A nanobody against urease accessory protein UreD

The target is UreD from Verrucomicrobiota, an accessory protein that helps urease mature. The sequence used here may cover only one domain.

Target sequence: MHLSKPYWDGRHLIVQMVNCTAGLLEGDVVDISVEARAGSSAILTSPSAQRAFRVREEDALATVNQTFSVEAGAWLEVCPEIFIPHKGSRLRQSTRINAETDAEMLFIESLAPGRVGSAESYAFARLEWAAEVYVDGRLQVRERYDLSPEQKNIEALRKVFPDAYYASCYLVTPRLGALADLRAMMRDSSTPDLFMAASIVAPNVAALRLLASGSIALRQGIKMVREYCYSALGRPLPDWRKL

The binder is a 126-residue nanobody, starting from: QVQLQESGGGLVQAGGSLTLSCAVSGLPFSLLTMGWFRQAPGKEREFVAAISVLGGKTYYTDSVKGRFTISRDNAKNTVFLQMNSLKPEDTAVYYCAAKRYSPRSPVPPPESYDYWGQGTQVTVSS

A model of the two together, with the target as the first chain:
Amino acid sequence: MHLSKPYWDGRHLIVQMVNCTAGLLEGDVVDISVEARAGSSAILTSPSAQRAFRVREEDALATVNQTFSVEAGAWLEVCPEIFIPHKGSRLRQSTRINAETDAEMLFIESLAPGRVGSAESYAFARLEWAAEVYVDGRLQVRERYDLSPEQKNIEALRKVFPDAYYASCYLVTPRLGALADLRAMMRDSSTPDLFMAASIVAPNVAALRLLASGSIALRQGIKMVREYCYSALGRPLPDWRKL
Amino acid sequence: QVQLQESGGGLVQAGGSLTLSCAVSGLPFSLLTMGWFRQAPGKEREFVAAISVLGGKTYYTDSVKGRFTISRDNAKNTVFLQMNSLKPEDTAVYYCAAKRYSPRSPVPPPESYDYWGQGTQVTVSS
């Protein structure tokens, strides 16, 4: 995993995480650690979709462990490109967010159902997804998703959208009051192709969930989430289109 | 600096079609309810159409229902008005307008729009 040459848009330091391989293979272990120090304002993204490939051994999997630490007075956005699980893939991913009380972070991850352009959906073997959010060393949020295509929750999801695209977001800020309209905005912005919801899950943490019928609708929802969060917090909008 | 810039106006014969566009800059476009208004010479500005923040709902004045279609492309920060079966009484300056989302008024009344374009002329000849 490499970082691209940083780019300054006049408001934010923009950094891309580059996987130099075509994707995640069985037995791969990727460890990511990022620290946003006080006074920093940064956006961490990726240049292309991340993929997980078929595993051959029954107990084999790829592992991603990522930790984001954000100091008071820092801003960090993390919004990588969509994750695409190939047929027969197994992935375990854990995310830990460590924020000081006055730190601010927007964390966004998105998941395709598979290679939809190749008529492949829900052909992955298993996806394990975990997130923990700490504020000042105290656990505020613990969420876990354990996905297999044969599960009843996946069957129910497919009744909503046959090829559902999903995004999970965490906003960490002491200023959640500036987003008083968050839940209403999410509800009222939903369309037949895009389901959005938000919850205040801890005093400093909001969780946002997006479910879309396709990648275009998902990207539109993510754009709205980013624009709302930056605007409500009084932050200048970055030019995400130039990434 | 907020800018709403209309384009696509012009002269067209009755029964013809035009597409108006409005490009928005300086505002977070995904947070805006967008609308089209028009003003004929000597008349008050009137509501034509509106579209919700991500396009899930559309609204039209009765005189344009079935002929006009409002749409938006949030990736391009642009709202459109497709005008079909145009009539001479559709002749007006057409204005793009925007309002920030509010839960108290998720579909804002016409008079509540906060930002306006400069307008584009549509002339329908008989």

The site is mostly helical. One target stretch presents Asp181, Ala184, Met185, Asp188 and Ser189, and another presents Met224, Glu227 and Tyr228, so hydrophobic side chains lie among acidic and hydroxyl groups. All structures and binding outcomes here come from computation, not experiment.

1. In silico, affinity declines with p.Leu31Trp relative to the starting design. The binder's Leu31, in CDR1, rests against target Met185, Met224 and Tyr228, whereas the tryptophan variant cannot be placed reliably. Both side chains are hydrophobic, so the indole is probably too bulky for this patch.

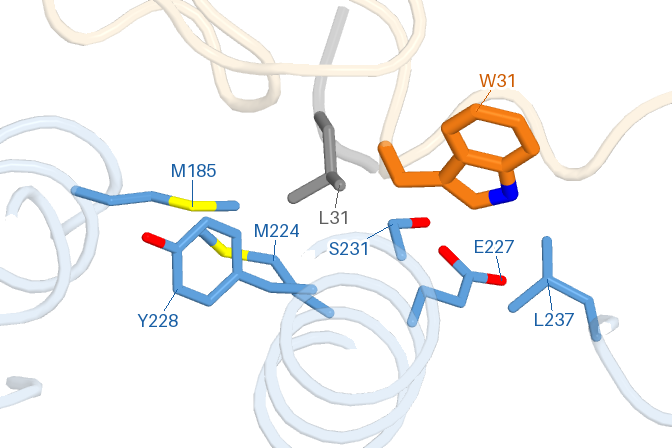
The p.Leu31Trp replacement, with the old side chain gray, the new one orange, and target residues including Met185, Met224 and Tyr228 blue. The close-ups each come from a single predicted structure, whose polar contacts are dashed; the text counts only contacts that most of the models share.

2. With p.Leu54Thr, the binder is predicted to bind less readily. Leu54 in CDR2 lies against target Ser189, Met196 and Met224, and the variant has no dependable binding mode. A short, polar threonine likely cannot cover the methionines as leucine does.

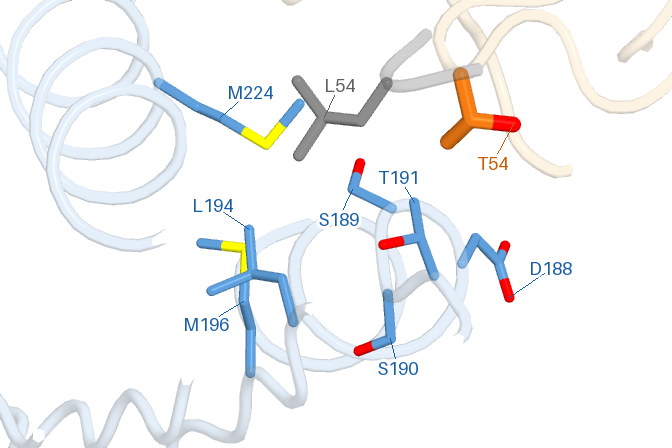
The p.Leu54Thr replacement near target Ser189, Met196 and Met224.

3. Adding p.Pro106Asn should leave predicted binding about the same. Pro106 in CDR3 only grazes target Asp188, and asparagine makes no lasting contact, suggesting that this side chain contributes little. The replacement is not kept.

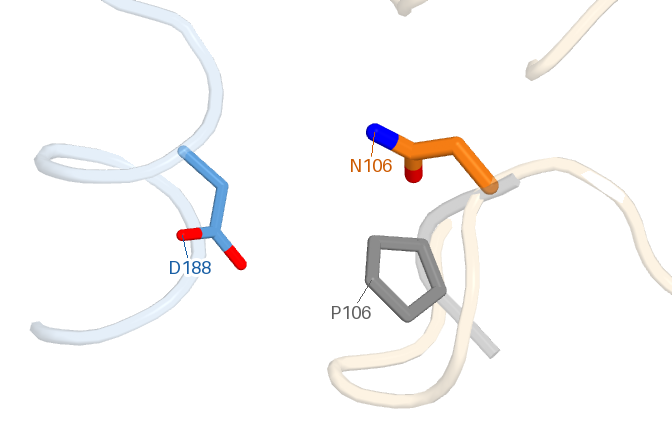
The p.Pro106Asn replacement with target Asp188.

4. Against the best design so far, still the starting one, p.Ser30Lys is computed to be worse. Ser30 in CDR1 touches target Met224 and hydrogen-bonds to Glu227 through both side chain and backbone. Lysine might seem a natural partner for glutamate, but the docking becomes uncertain; the spacing presumably suits a short hydroxyl group.

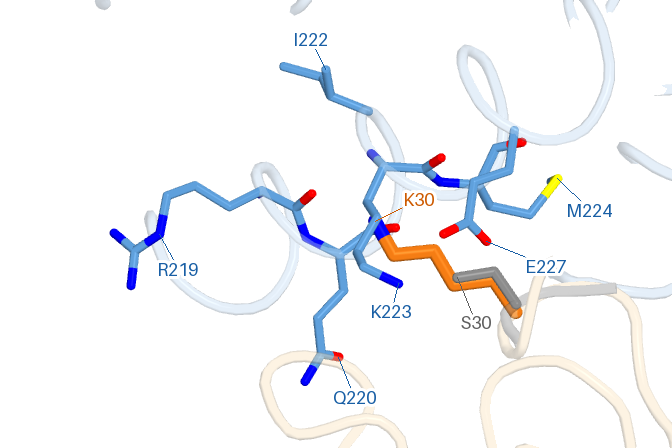
The p.Ser30Lys variant laid onto the earlier pose, near target Lys223, Met224 and Glu227.

5. For p.Tyr101Met, the prediction is weaker binding. Tyr101 in CDR3 lies against target Met185 and Asp188 and hydrogen-bonds to Asp188 and the Ala184 backbone. With methionine, no convincing complex emerges, plausibly because it offers hydrophobic surface without the ring or hydroxyl.

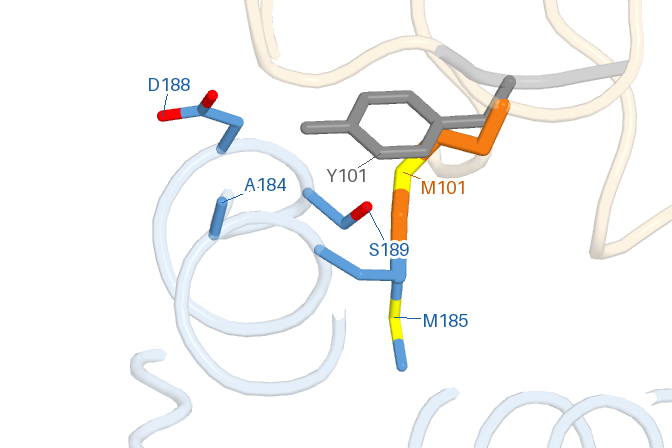
The p.Tyr101Met replacement near target Ala184, Met185 and Asp188.

6. For modelled binding, p.Pro28Glu is harmful. Pro28 in CDR1 sits against target Glu227 and Leu237, and the variant has no well-defined placement. Bringing a carboxylate next to Glu227 probably causes repulsion.

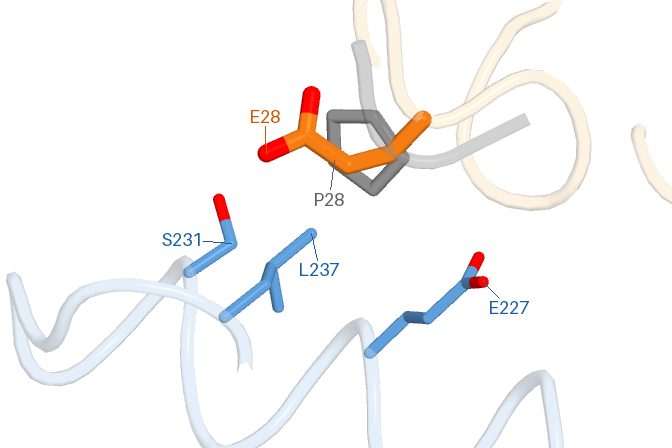
The p.Pro28Glu replacement near target Glu227, Ser231 and Leu237.

7. Computed affinity falls with p.Tyr101Thr. The tyrosine's contacts with target Ala184, Met185 and Asp188 give way to an uncertain pose. Threonine retains a hydroxyl, but likely holds it too near the backbone to reach the same partners.

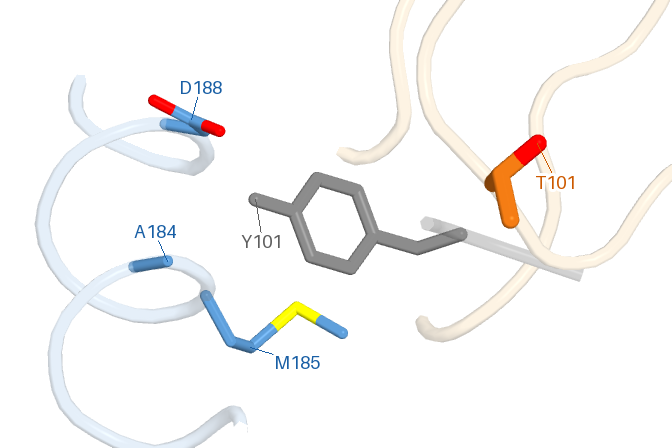
The p.Tyr101Thr variant laid onto the earlier pose, near target Ala184, Met185 and Asp188.

8. Carrying p.Pro28Thr/p.Val53Thr, the binder is expected to bind more readily. Thr28 preserves proline's packing against target Glu227 and Leu237. In CDR2, Val53 merely touches target Ser189, while the similarly shaped Thr53 hydrogen-bonds to it. Elsewhere, backbone hydrogen bonds disappear between binder Ser30 and target Glu227, and between framework Asn74 and target Lys223. The new bond is an attractive explanation for the gain, but neither replacement is tested alone. Both are carried forward.

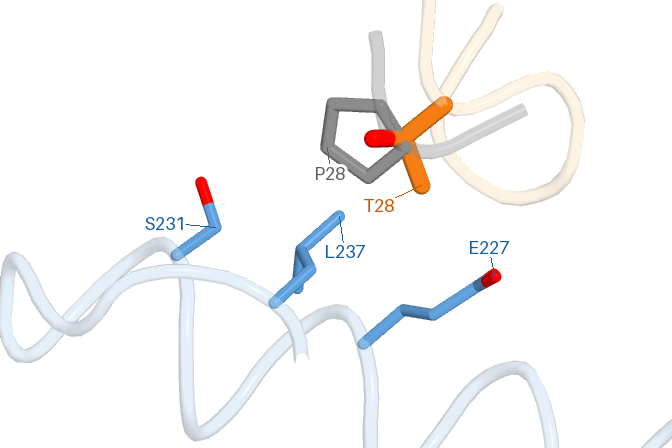
The p.Pro28Thr replacement near target Glu227, Ser231 and Leu237.

9. Adding p.Tyr101Ile should make predicted binding far weaker. Tyrosine covers target Ala184, Met185 and Asp188 with its hydrogen bonds intact, while the isoleucine variant finds no reliable orientation. A branched aliphatic side chain cannot supply those bonds and may fit poorly against the helix.

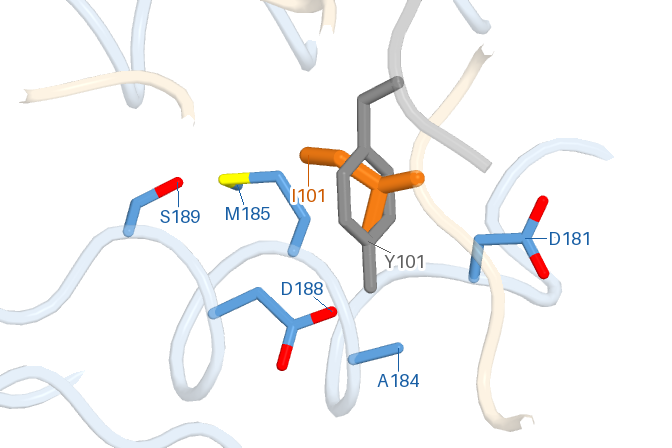
The p.Tyr101Ile replacement near target Ala184, Met185 and Asp188.

10. Compared with the best design so far, p.Thr53Asn is computed to be better. Asn53 keeps the hydrogen bond to target Ser189 and also packs against that residue. Its longer amide side chain seems to combine what valine and threonine each offer, and it is retained.

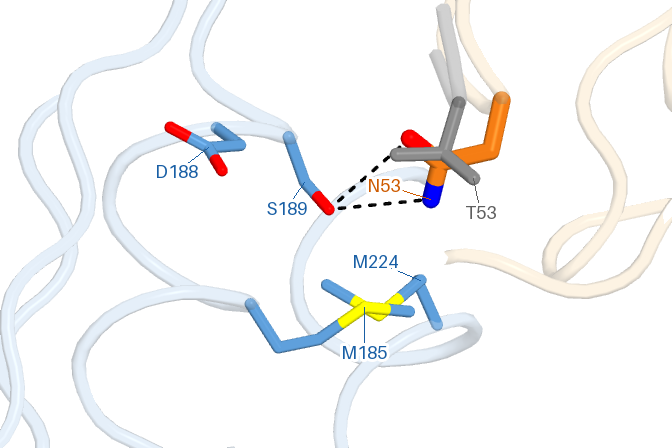
The p.Thr53Asn replacement near target Met185, Asp188 and Ser189.

11. For p.Arg100Tyr, the prediction is much weaker binding. Arg100 in CDR3 has no persistent target contact, yet replacing it leaves the complex ill-defined. The contacts do not explain this. Arginine might support the loop bearing Tyr101, or provide useful positive charge near an acidic surface.

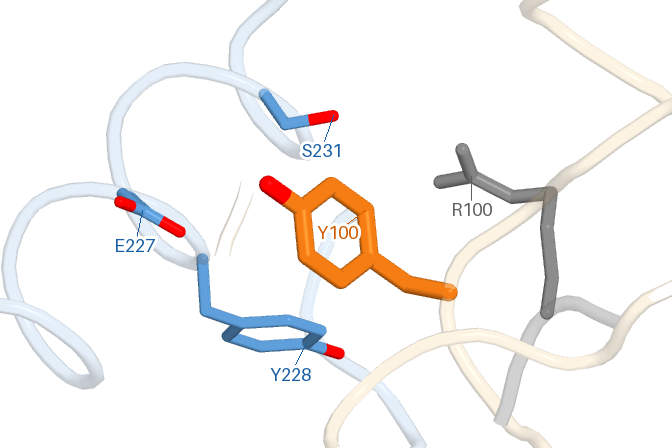
The p.Arg100Tyr replacement with target Glu227, Tyr228 and Ser231.

12. For modelled binding, p.Ser30Lys/p.Gly56Ile is very harmful. Beforehand, Ser30 hydrogen-bonds to target Glu227, and Gly56 in CDR2 just brushes the target loop at Ser190, Thr191 and Pro192. Afterwards, the binder has no trustworthy placement. Lysine is already unfavorable alone in variant 4; isoleucine may add crowding, but its share cannot be separated.

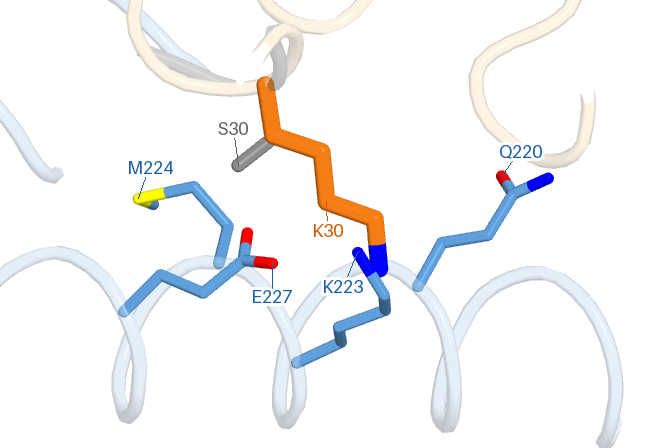
The p.Ser30Lys replacement, with the variant laid onto the earlier pose, near target Lys223, Met224 and Glu227.

13. In silico, affinity improves with p.Pro109Thr. Neither residue at this CDR3 position makes sustained contact with the target, but binder Pro103 gains packing against target Ala184. Removing proline's backbone constraint may let the loop settle closer to the helix. Thr109 is carried forward.

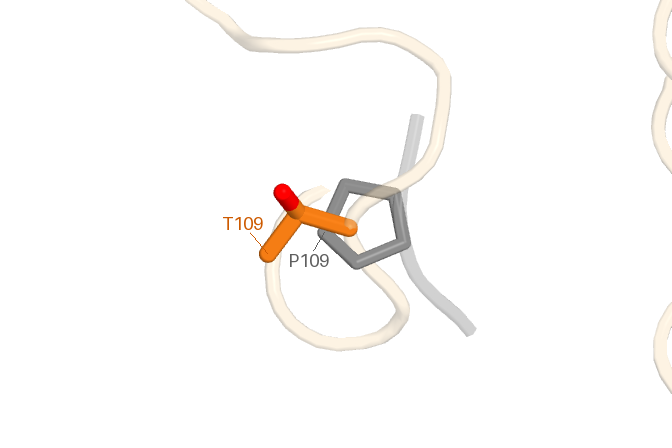
The p.Pro109Thr replacement, with no target residue close enough to draw.

14. With p.Arg100Tyr on this updated design, the binder is predicted to bind far less readily. Arg100 still lacks a steady target partner, and the tyrosine variant again docks uncertainly. The repeat suggests an indirect role for arginine or a poor fit for tyrosine, with either residue at position 109.

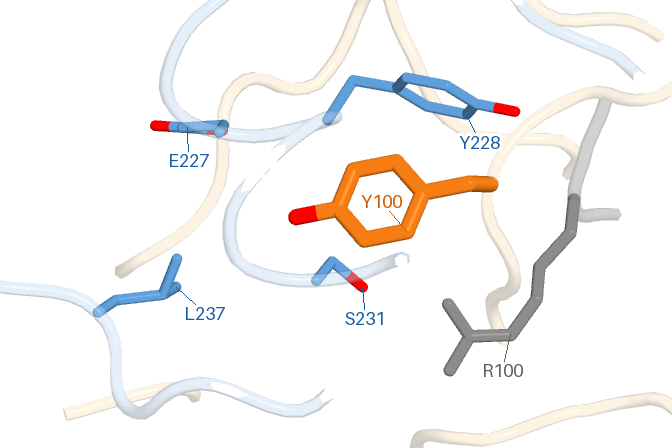
The p.Arg100Tyr replacement with target Glu227, Tyr228, Ser231 and Leu237.

15. Adding p.Leu31Glu/p.Arg100Tyr is expected to weaken binding greatly. Leu31 now nestles against target Met224, Glu227 and Tyr228, while Arg100 has no regular contact; the variant yields no credible pose. Glutamate would put negative charge on a largely hydrophobic patch beside Glu227. However, p.Arg100Tyr causes a large predicted loss alone, so the cost of Glu31 is unknown.

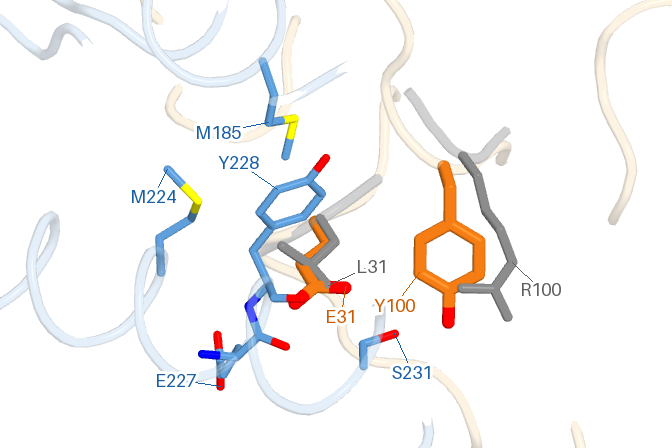
The p.Leu31Glu/p.Arg100Tyr variant laid onto the earlier pose, near target Met224, Glu227 and Tyr228.

16. Against the best design so far, p.Thr28Ser is computed to be far worse. Thr28 leans on target Glu227, which serine scarcely reaches. The binder shifts, and its Ser30 picks up contact with target Met224. Threonine's extra methyl group apparently helps seat CDR1, as the proline ring may do in the starting design.

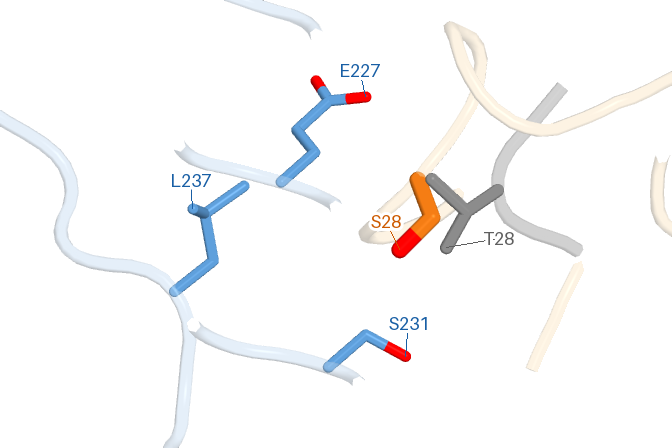
The p.Thr28Ser replacement near target Glu227, Ser231 and Leu237.

17. For p.Tyr101Gly, the prediction is weaker binding. Tyrosine's hydrogen bonds and packing around target Ala184, Met185 and Asp188 dwindle to a glancing contact with Asp188. Binder Leu31 gains contact with target Met185, but binder Pro103 loses its hold on Asp181 and Ala184. This suggests that the tyrosine also positions the neighboring part of CDR3.

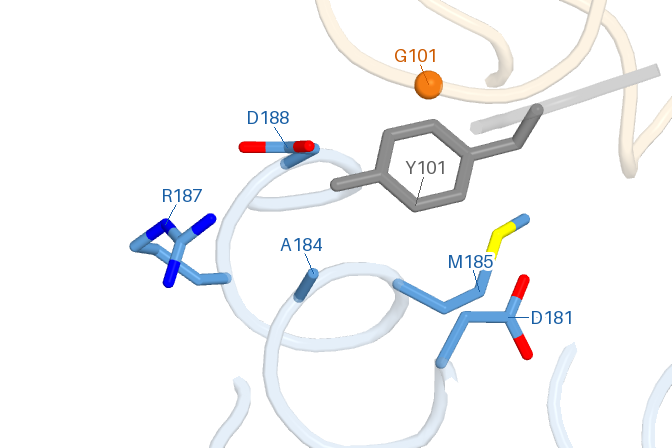
The p.Tyr101Gly replacement near target Asp181, Ala184, Met185 and Asp188.

The best design overall is variant 13, carrying p.Pro28Thr/p.Val53Asn/p.Pro109Thr. Its predicted binding is far better than that of the start, although confidence in the modelled interface is only moderate.

Final sequence: QVQLQESGGGLVQAGGSLTLSCAVSGLTFSLLTMGWFRQAPGKEREFVAAISNLGGKTYYTDSVKGRFTISRDNAKNTVFLQMNSLKPEDTAVYYCAAKRYSPRSPVPTPESYDYWGQGTQVTVSS

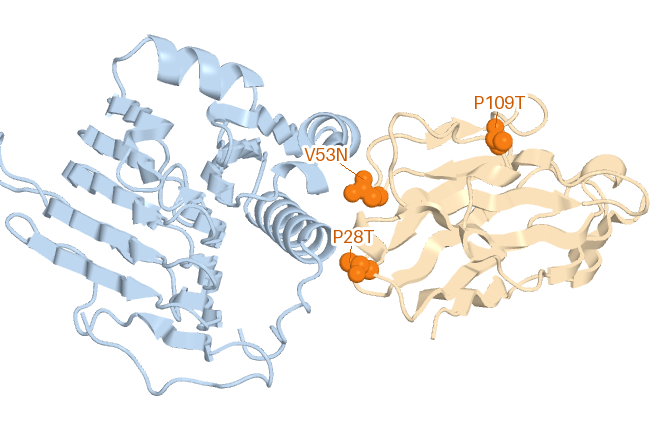
The whole final complex, with the target pale blue, the binder pale orange and side chains that differ from the start as orange spheres.

The predictions favor a binder that covers the target's methionines while placing polar groups precisely around them. In CDR1, that means a compact Thr28 against target Glu227, a small Ser30 hydrogen-bonding to it, and a medium-sized hydrophobic Leu31 on target Met224 and Tyr228. In CDR2, they favor the amide of Asn53 at target Ser189 and the aliphatic Leu54 reaching Met224. In CDR3, Tyr101 supplies both ring and hydroxyl around target Ala184, Met185 and Asp188, and outperforms every alternative tried. Binder Pro103 rests on target Asp181 and Ala184, apparently helped indirectly by Thr109.

They disfavor glutamate or serine at binder position 28, lysine at 30, tryptophan at 31 and threonine at 54. They also favor keeping Arg100 over tyrosine, even though it has no steady contact with the target.